Biochemist: The target is the B5 domain of the phenylalanine--tRNA ligase beta subunit from Campylobacter jejuni.

Target sequence: KELPIIPISIEGISDIIGQNVDKDEVLKILKKLGFELILSGEGLINVKAPLHRPDIKNLSDICEEVVRIIGIDNIAS

Starting minibinder: SERARLIREAEESLARFHRRLVAQVEAELRAAGEGPGAEERRRELEAELERYNETHRRFQLEFAEIAQQ

Structural biologist: Nothing here is measured in a lab; the structures and each mutation's effect are computed predictions.

Biochemist: Binder Y52, on helix 2, hydrogen-bonds to target N58 and rests against S60. Is the Y52H mutant predicted to bind more tightly than our starting template?

Structural biologist: Yes, more tightly, so it becomes the template. Histidine keeps target S60 and hydrogen-bonds to D61 and E64. A compact polar ring probably suits this acidic patch.

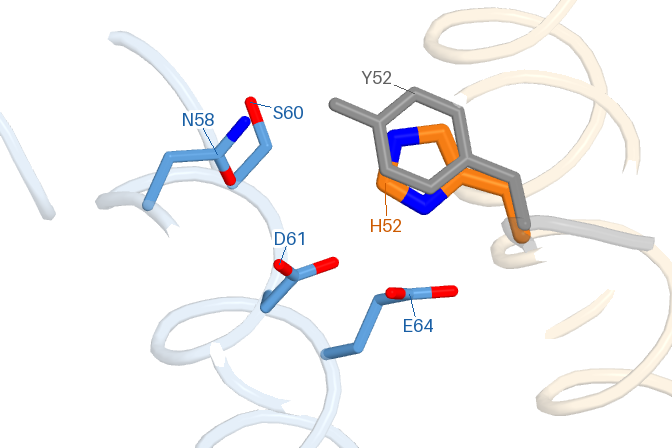
Binder Y52H with target N58, S60, D61 and E64, showing the old side chain in gray, the new in orange and target residues in blue. Here and below, any dashes link polar atoms that lie close in one sampled model; the text goes by what most predictions agree on, which may be fewer bonds.

Biochemist: Binder R3, on helix 1, grazes target I75, while F59, on helix 2, lies against target E64, E65 and R68. Do R3V and F59R together cost us anything?

Structural biologist: Yes, much of the predicted binding is lost, so the template stays. Valine still only grazes target I75. The new arginine forms a salt bridge with target E65 but approaches R53 and R68, which probably repel it.

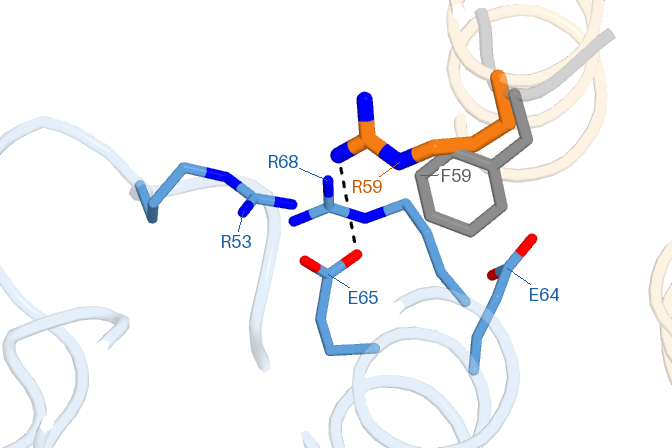
Binder F59R in the double mutant, with target R53, E64, E65 and R68.

Biochemist: Does F59R alone, replacing that same ring, retain less affinity than the template?

Structural biologist: Yes, far less in the prediction, and it is dropped. The same charged contacts appear, so this mutation suffices for the damage. One salt bridge apparently cannot repay a lost ring and two positive neighbours.

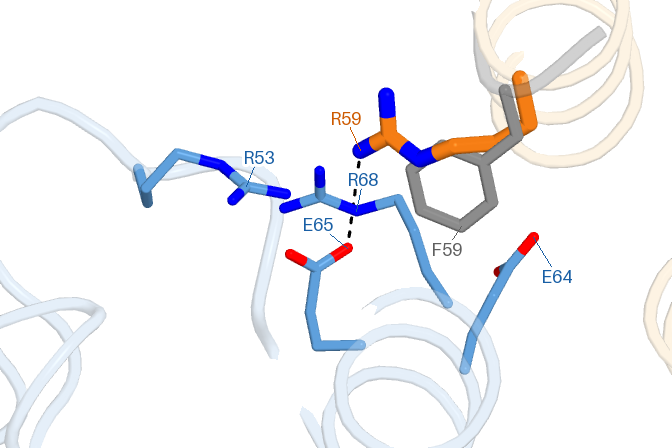
Binder F59R alone, with target R53, E64, E65 and R68.

Biochemist: Binder H52 bonds to target D61 and E64, and binder F59 covers target E64, E65 and R68. How does H52Y with F59H stack up?

Structural biologist: Roughly level in predicted binding; neither is kept. Tyrosine returns to target N58, while the new histidine hydrogen-bonds to target E65 and R68. Those bonds might offset the reversion, but the effects aren't separated.

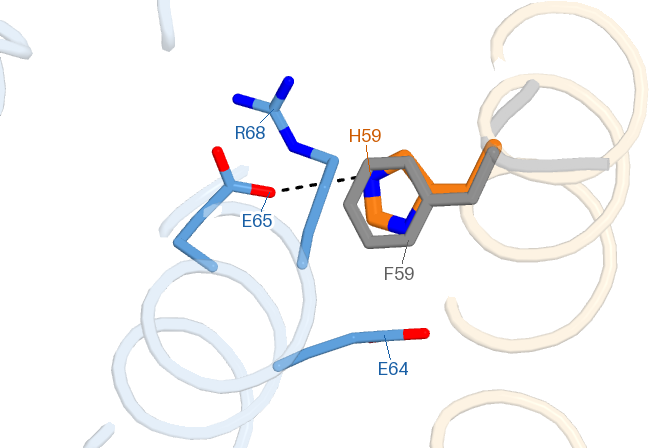
Binder F59H with target E64, E65 and R68.

Biochemist: Binder R51, on helix 2, bonds to target D55's backbone, touches K57 and pairs with D61. Does R51M, with F59Q replacing the ring beside target R68, tighten binding?

Structural biologist: No, modelled binding is weaker, and both are dropped. Methionine touches only target D55, and glutamine hydrogen-bonds to target E64. Losing the salt bridge, the ring or both could explain it.

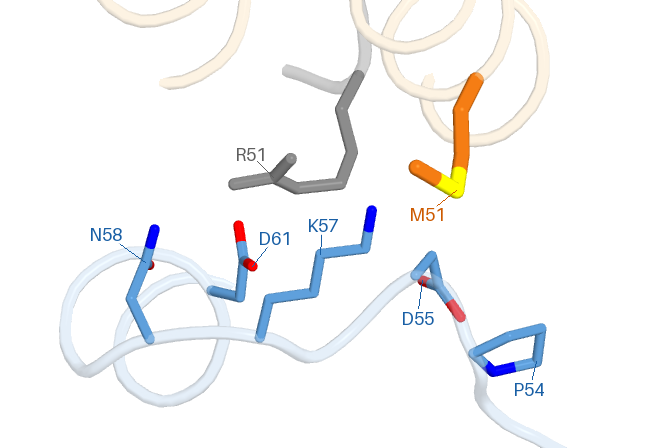
Binder R51M with target P54, D55, K57, N58 and D61.

Biochemist: Binder F17, on helix 1, nestles among target I16, I17, C63, E64 and V67. Does F17N cost us anything?

Structural biologist: Yes, predicted binding falls sharply, so phenylalanine stays. The binder can no longer be placed reliably, leaving no new contacts to trust. Asparagine is probably too small and polar for this largely hydrophobic patch.

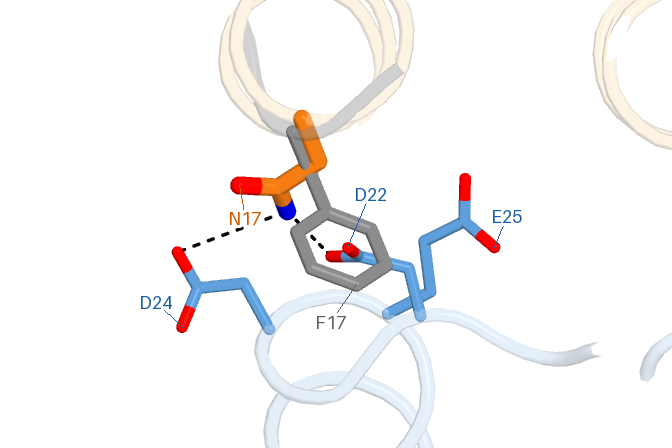
Binder F17N, with the old binder laid onto the new pose, beside target D22, D24 and E25.

Biochemist: H52F replaces the histidine bonded to target D61 and E64. Does that mutant retain less affinity?

Structural biologist: Yes, it is expected to retain less, so histidine stays. Phenylalanine touches only target S60. Like tyrosine, it misses both acidic partners, suggesting that those hydrogen bonds matter more than simply having a ring.

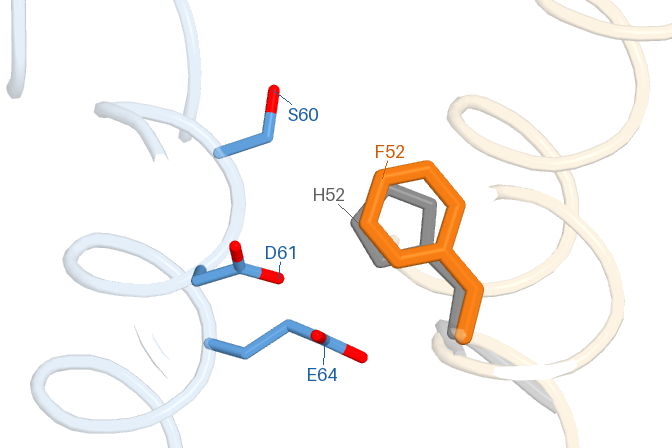
Binder H52F with target S60, D61 and E64.

Biochemist: Binder L6, on helix 1, touches target I75, and F63, on helix 2, covers target G71, I72 and I75. How does L6N with F63Y compare with the template?

Structural biologist: Ahead on predicted binding, and both carry forward. Asparagine only skims target N74, I75 and S77. Tyrosine keeps target G71 and I72 and hydrogen-bonds to R68's backbone. Either mutation could be responsible.

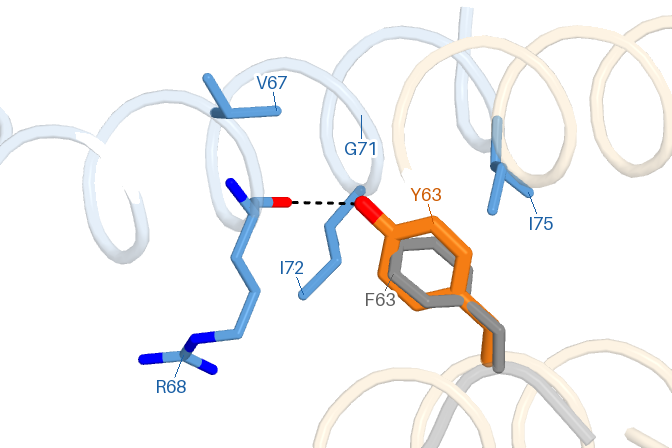
Binder F63Y with target V67, R68, G71, I72 and I75.

Biochemist: Binder I7, on helix 1, leans on target I75. Does the I7V mutant bind more tightly?

Structural biologist: No, about as tightly in the prediction, and the template stands. Valine still reaches target I75, so isoleucine's extra carbon seems dispensable.

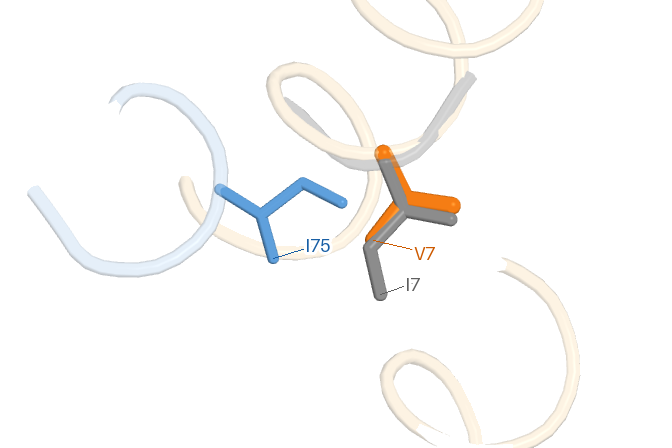
Binder I7V with target I75.

Biochemist: Binder F59 now touches target E64 and R68, while binder Y63 bonds to target R68's backbone. Is there a cost to F59H with Y63F?

Structural biologist: No cost; computed binding holds, though the pair isn't adopted. Histidine keeps the packing and adds a hydrogen bond to target E65, while phenylalanine loses the backbone bond. The effects may cancel, or both may be small.

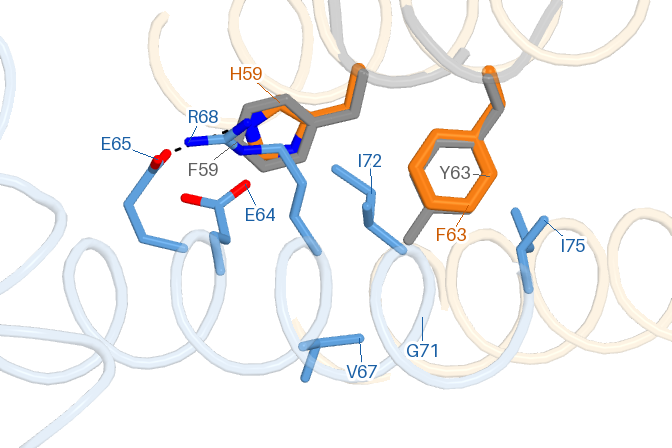
Binder Y63F and F59H with target E64, E65, R68, G71 and I72.

Biochemist: Binder Q24, on helix 1, has no lasting target contact. Does Q24R, with F59H again replacing the ring against target E64 and R68, leave less affinity?

Structural biologist: No, it is predicted to hold more, and this becomes the template. Arginine forms a salt bridge with target D15 and touches I16; histidine again bonds to target E65. Both plausibly complement acidic groups, but neither is tested alone.

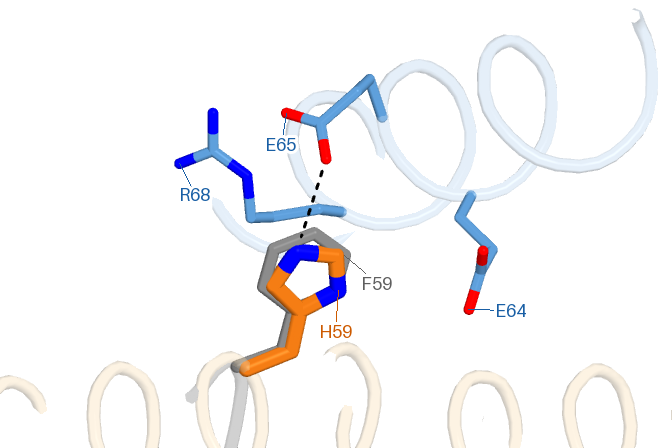
Binder F59H beside target E64, E65 and R68.

Biochemist: Binder F17 occupies the hydrophobic patch, and R58, on helix 2, pairs with target D55 near the target's positive R53. How does F17H with R58Q stack up?

Structural biologist: Roughly level in modelled binding, so the template stays. Histidine touches target I17 and V67 and bonds to I17's backbone, perhaps preserving coverage that asparagine cannot. Glutamine makes no stable contact, shedding an attraction and a repulsion together.

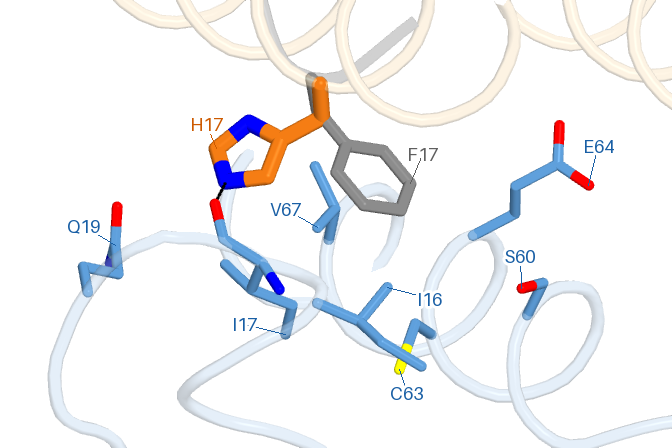
Binder F17H with target I16, I17, C63, E64 and V67.

Biochemist: Does R58H alone, replacing that arginine near target D55 and R53, tighten binding?

Structural biologist: No, predicted binding is about the same, and it isn't kept. Histidine also finds no steady partner. The arginine's salt bridge may be roughly cancelled by its repulsion from target R53.

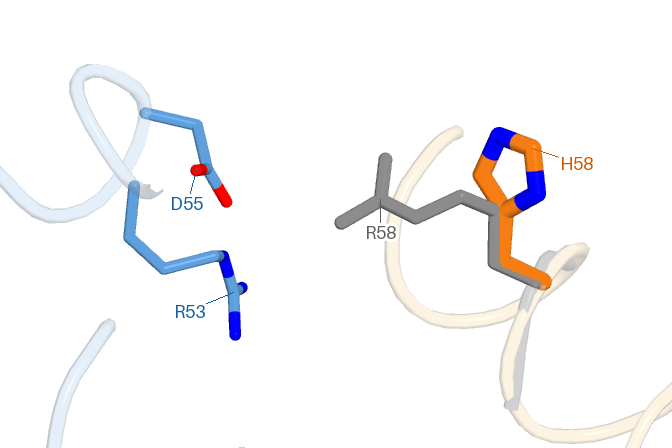
Binder R58H with target R53 and D55.

Biochemist: Binder Y63 lies against target R68, G71 and I72 and makes that backbone bond. Does Y63F alone cost anything?

Structural biologist: No, expected binding holds; the template is unchanged. Phenylalanine keeps all the packing, so the hydroxyl seems to add little. That hints that L6N contributes to the earlier gain, although the background differs.

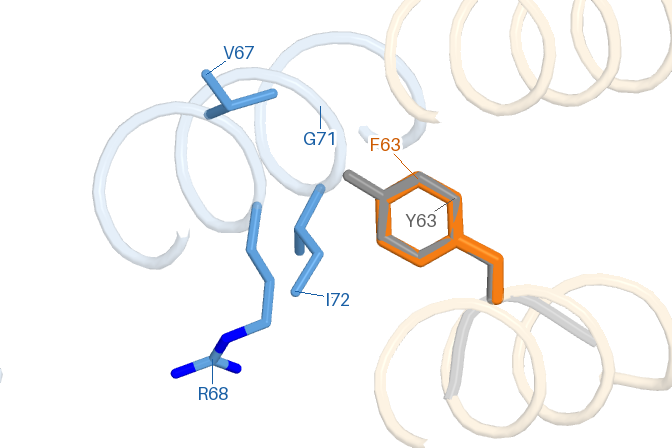
Binder Y63F with target V67, R68, G71 and I72.

Biochemist: Binder L21, on helix 1, rests against target E64. Does the L21E mutant retain less affinity?

Structural biologist: No, about the same by prediction, and leucine stays. Glutamate hydrogen-bonds to target S60, which may compensate for lost packing and for bringing a negative charge near an acidic surface.

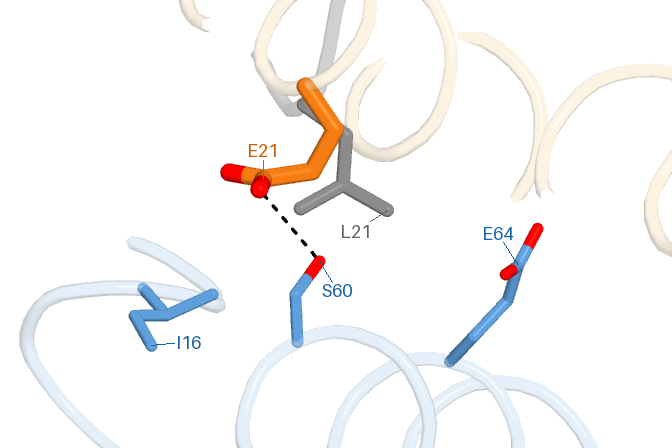
Binder L21E with target I16, S60 and E64.

Biochemist: Binder R20, on helix 1, bonds to the backbone of target D15 and I16 and touches I17 and G18. Where does R20L stand against the template?

Structural biologist: Roughly level on predicted binding, and it isn't adopted. Leucine only brushes target I17, and binder R24 also loses target D15 and I16. The contacts don't explain why this costs so little.

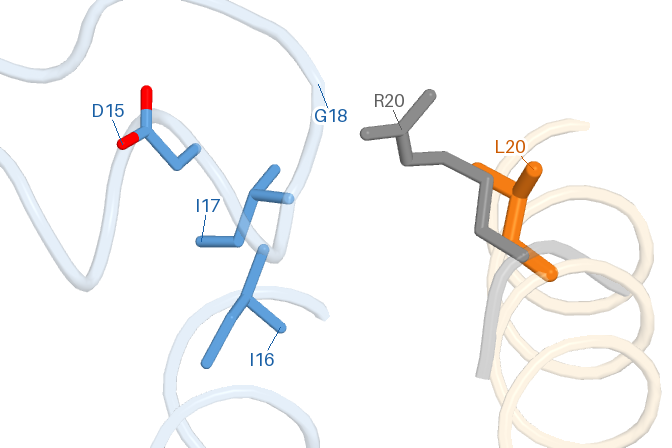
Binder R20L with target D15, I16, I17 and G18.

Biochemist: Y63W replaces the tyrosine against target R68, G71 and I72. Does this mutant bind more tightly?

Structural biologist: No, far less tightly as modelled, so tyrosine stays. Tryptophan touches the same residues without the backbone bond, but so does the tolerated phenylalanine. Bulk is the likelier cause: binder A10 loses target G71 and I75, as though wedged away.

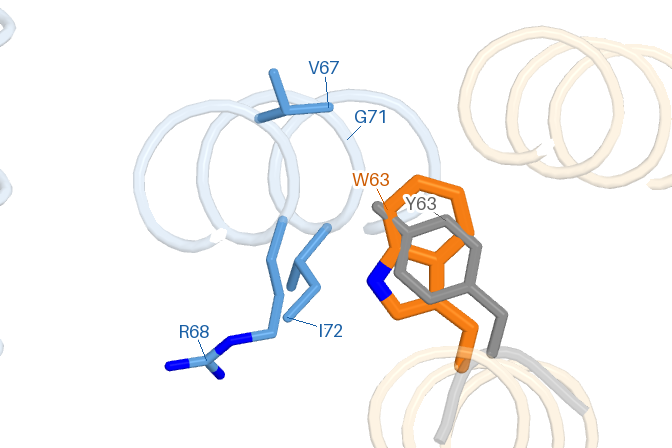
Binder Y63W with target V67, R68, G71 and I72.

Biochemist: Binder F17 covers the patch around target I16 and V67, and T55, on helix 2, touches target E64. Do F17M and T55H cost us anything?

Structural biologist: No, computed binding holds, though neither carries forward. Methionine keeps most of the ring's contacts, suggesting that aromaticity is optional there. Histidine hydrogen-bonds to target D55 and E64, but binder R58 loses its salt bridge, so the changes may balance.

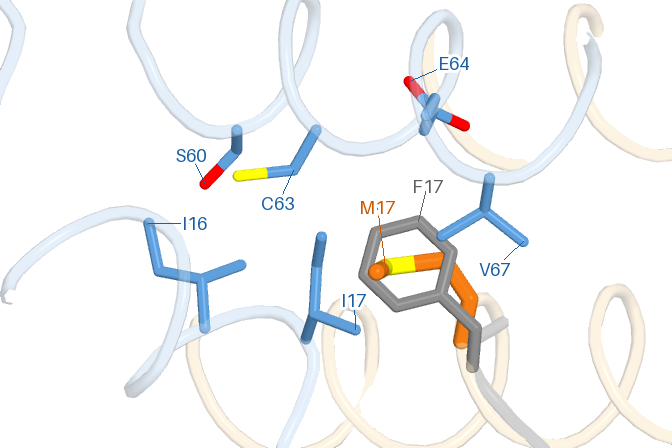
Binder F17M with target I16, I17, C63, E64 and V67.

Biochemist: F17L replaces that same ring among target I16, I17, C63, E64 and V67. Does the mutant retain less affinity?

Structural biologist: No, it is predicted to hold slightly more, and becomes the template. Leucine keeps all those contacts. Binder L14 now reaches target R68, binder L21 reaches target S60, and binder R16 bonds to target I17's backbone. A smaller hydrophobic side chain may let helix 1 settle closer.

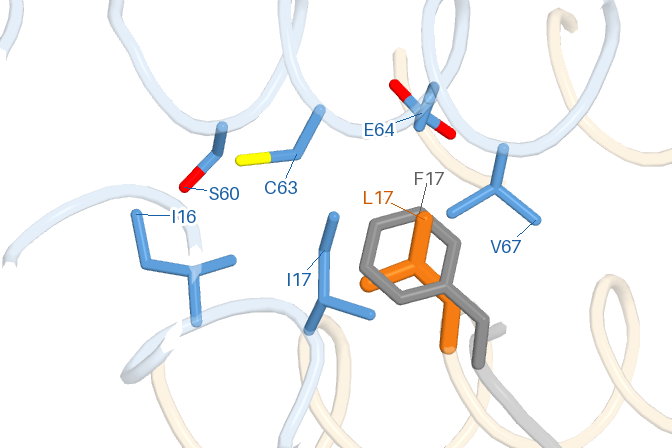
Binder F17L with target I16, I17, S60, C63, E64 and V67.

Biochemist: Which design comes out best overall?

Structural biologist: That one, carrying L6N, F17L, Q24R, Y52H, F59H and F63Y. It is predicted to bind far better than the start, with a confidently modelled interface.

Final sequence: SERARNIREAEESLARLHRRLVARVEAELRAAGEGPGAEERRRELEAELERHNETHRRHQLEYAEIAQQ

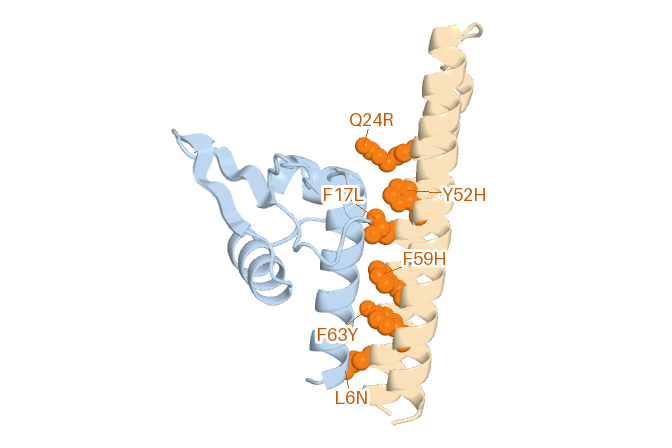
The whole final complex, with the target pale blue, the binder pale orange and side chains that differ from the start as orange spheres.

Biochemist: So what does this target want from a binder?

Structural biologist: The predictions favor hydrophobic packing of the proper size alongside polar partners for the target's acids. Binder position 17 should cover the patch around target I16, I17, C63 and V67, with leucine slightly ahead of phenylalanine. Position 52 favors histidine bonded to target D61 and E64. Position 59 accepts phenylalanine or histidine against target E64 and R68, and position 63 takes phenylalanine or tyrosine over target G71 and I72.

Binder R51, paired with target D61, looks worth keeping, as do binder N6 and R24, though the evidence for each comes from paired mutations. Binder positions 7, 20, 21 and 58 tolerate the substitutions tried, so a visible contact need not be an important one.

On the binder, the predictions argue most strongly against small, polar asparagine at 17, arginine at 59 beside the target's own arginines, and bulky tryptophan at 63. They also disfavor a ring at 52 that misses the hydrogen bonds to the acidic patch.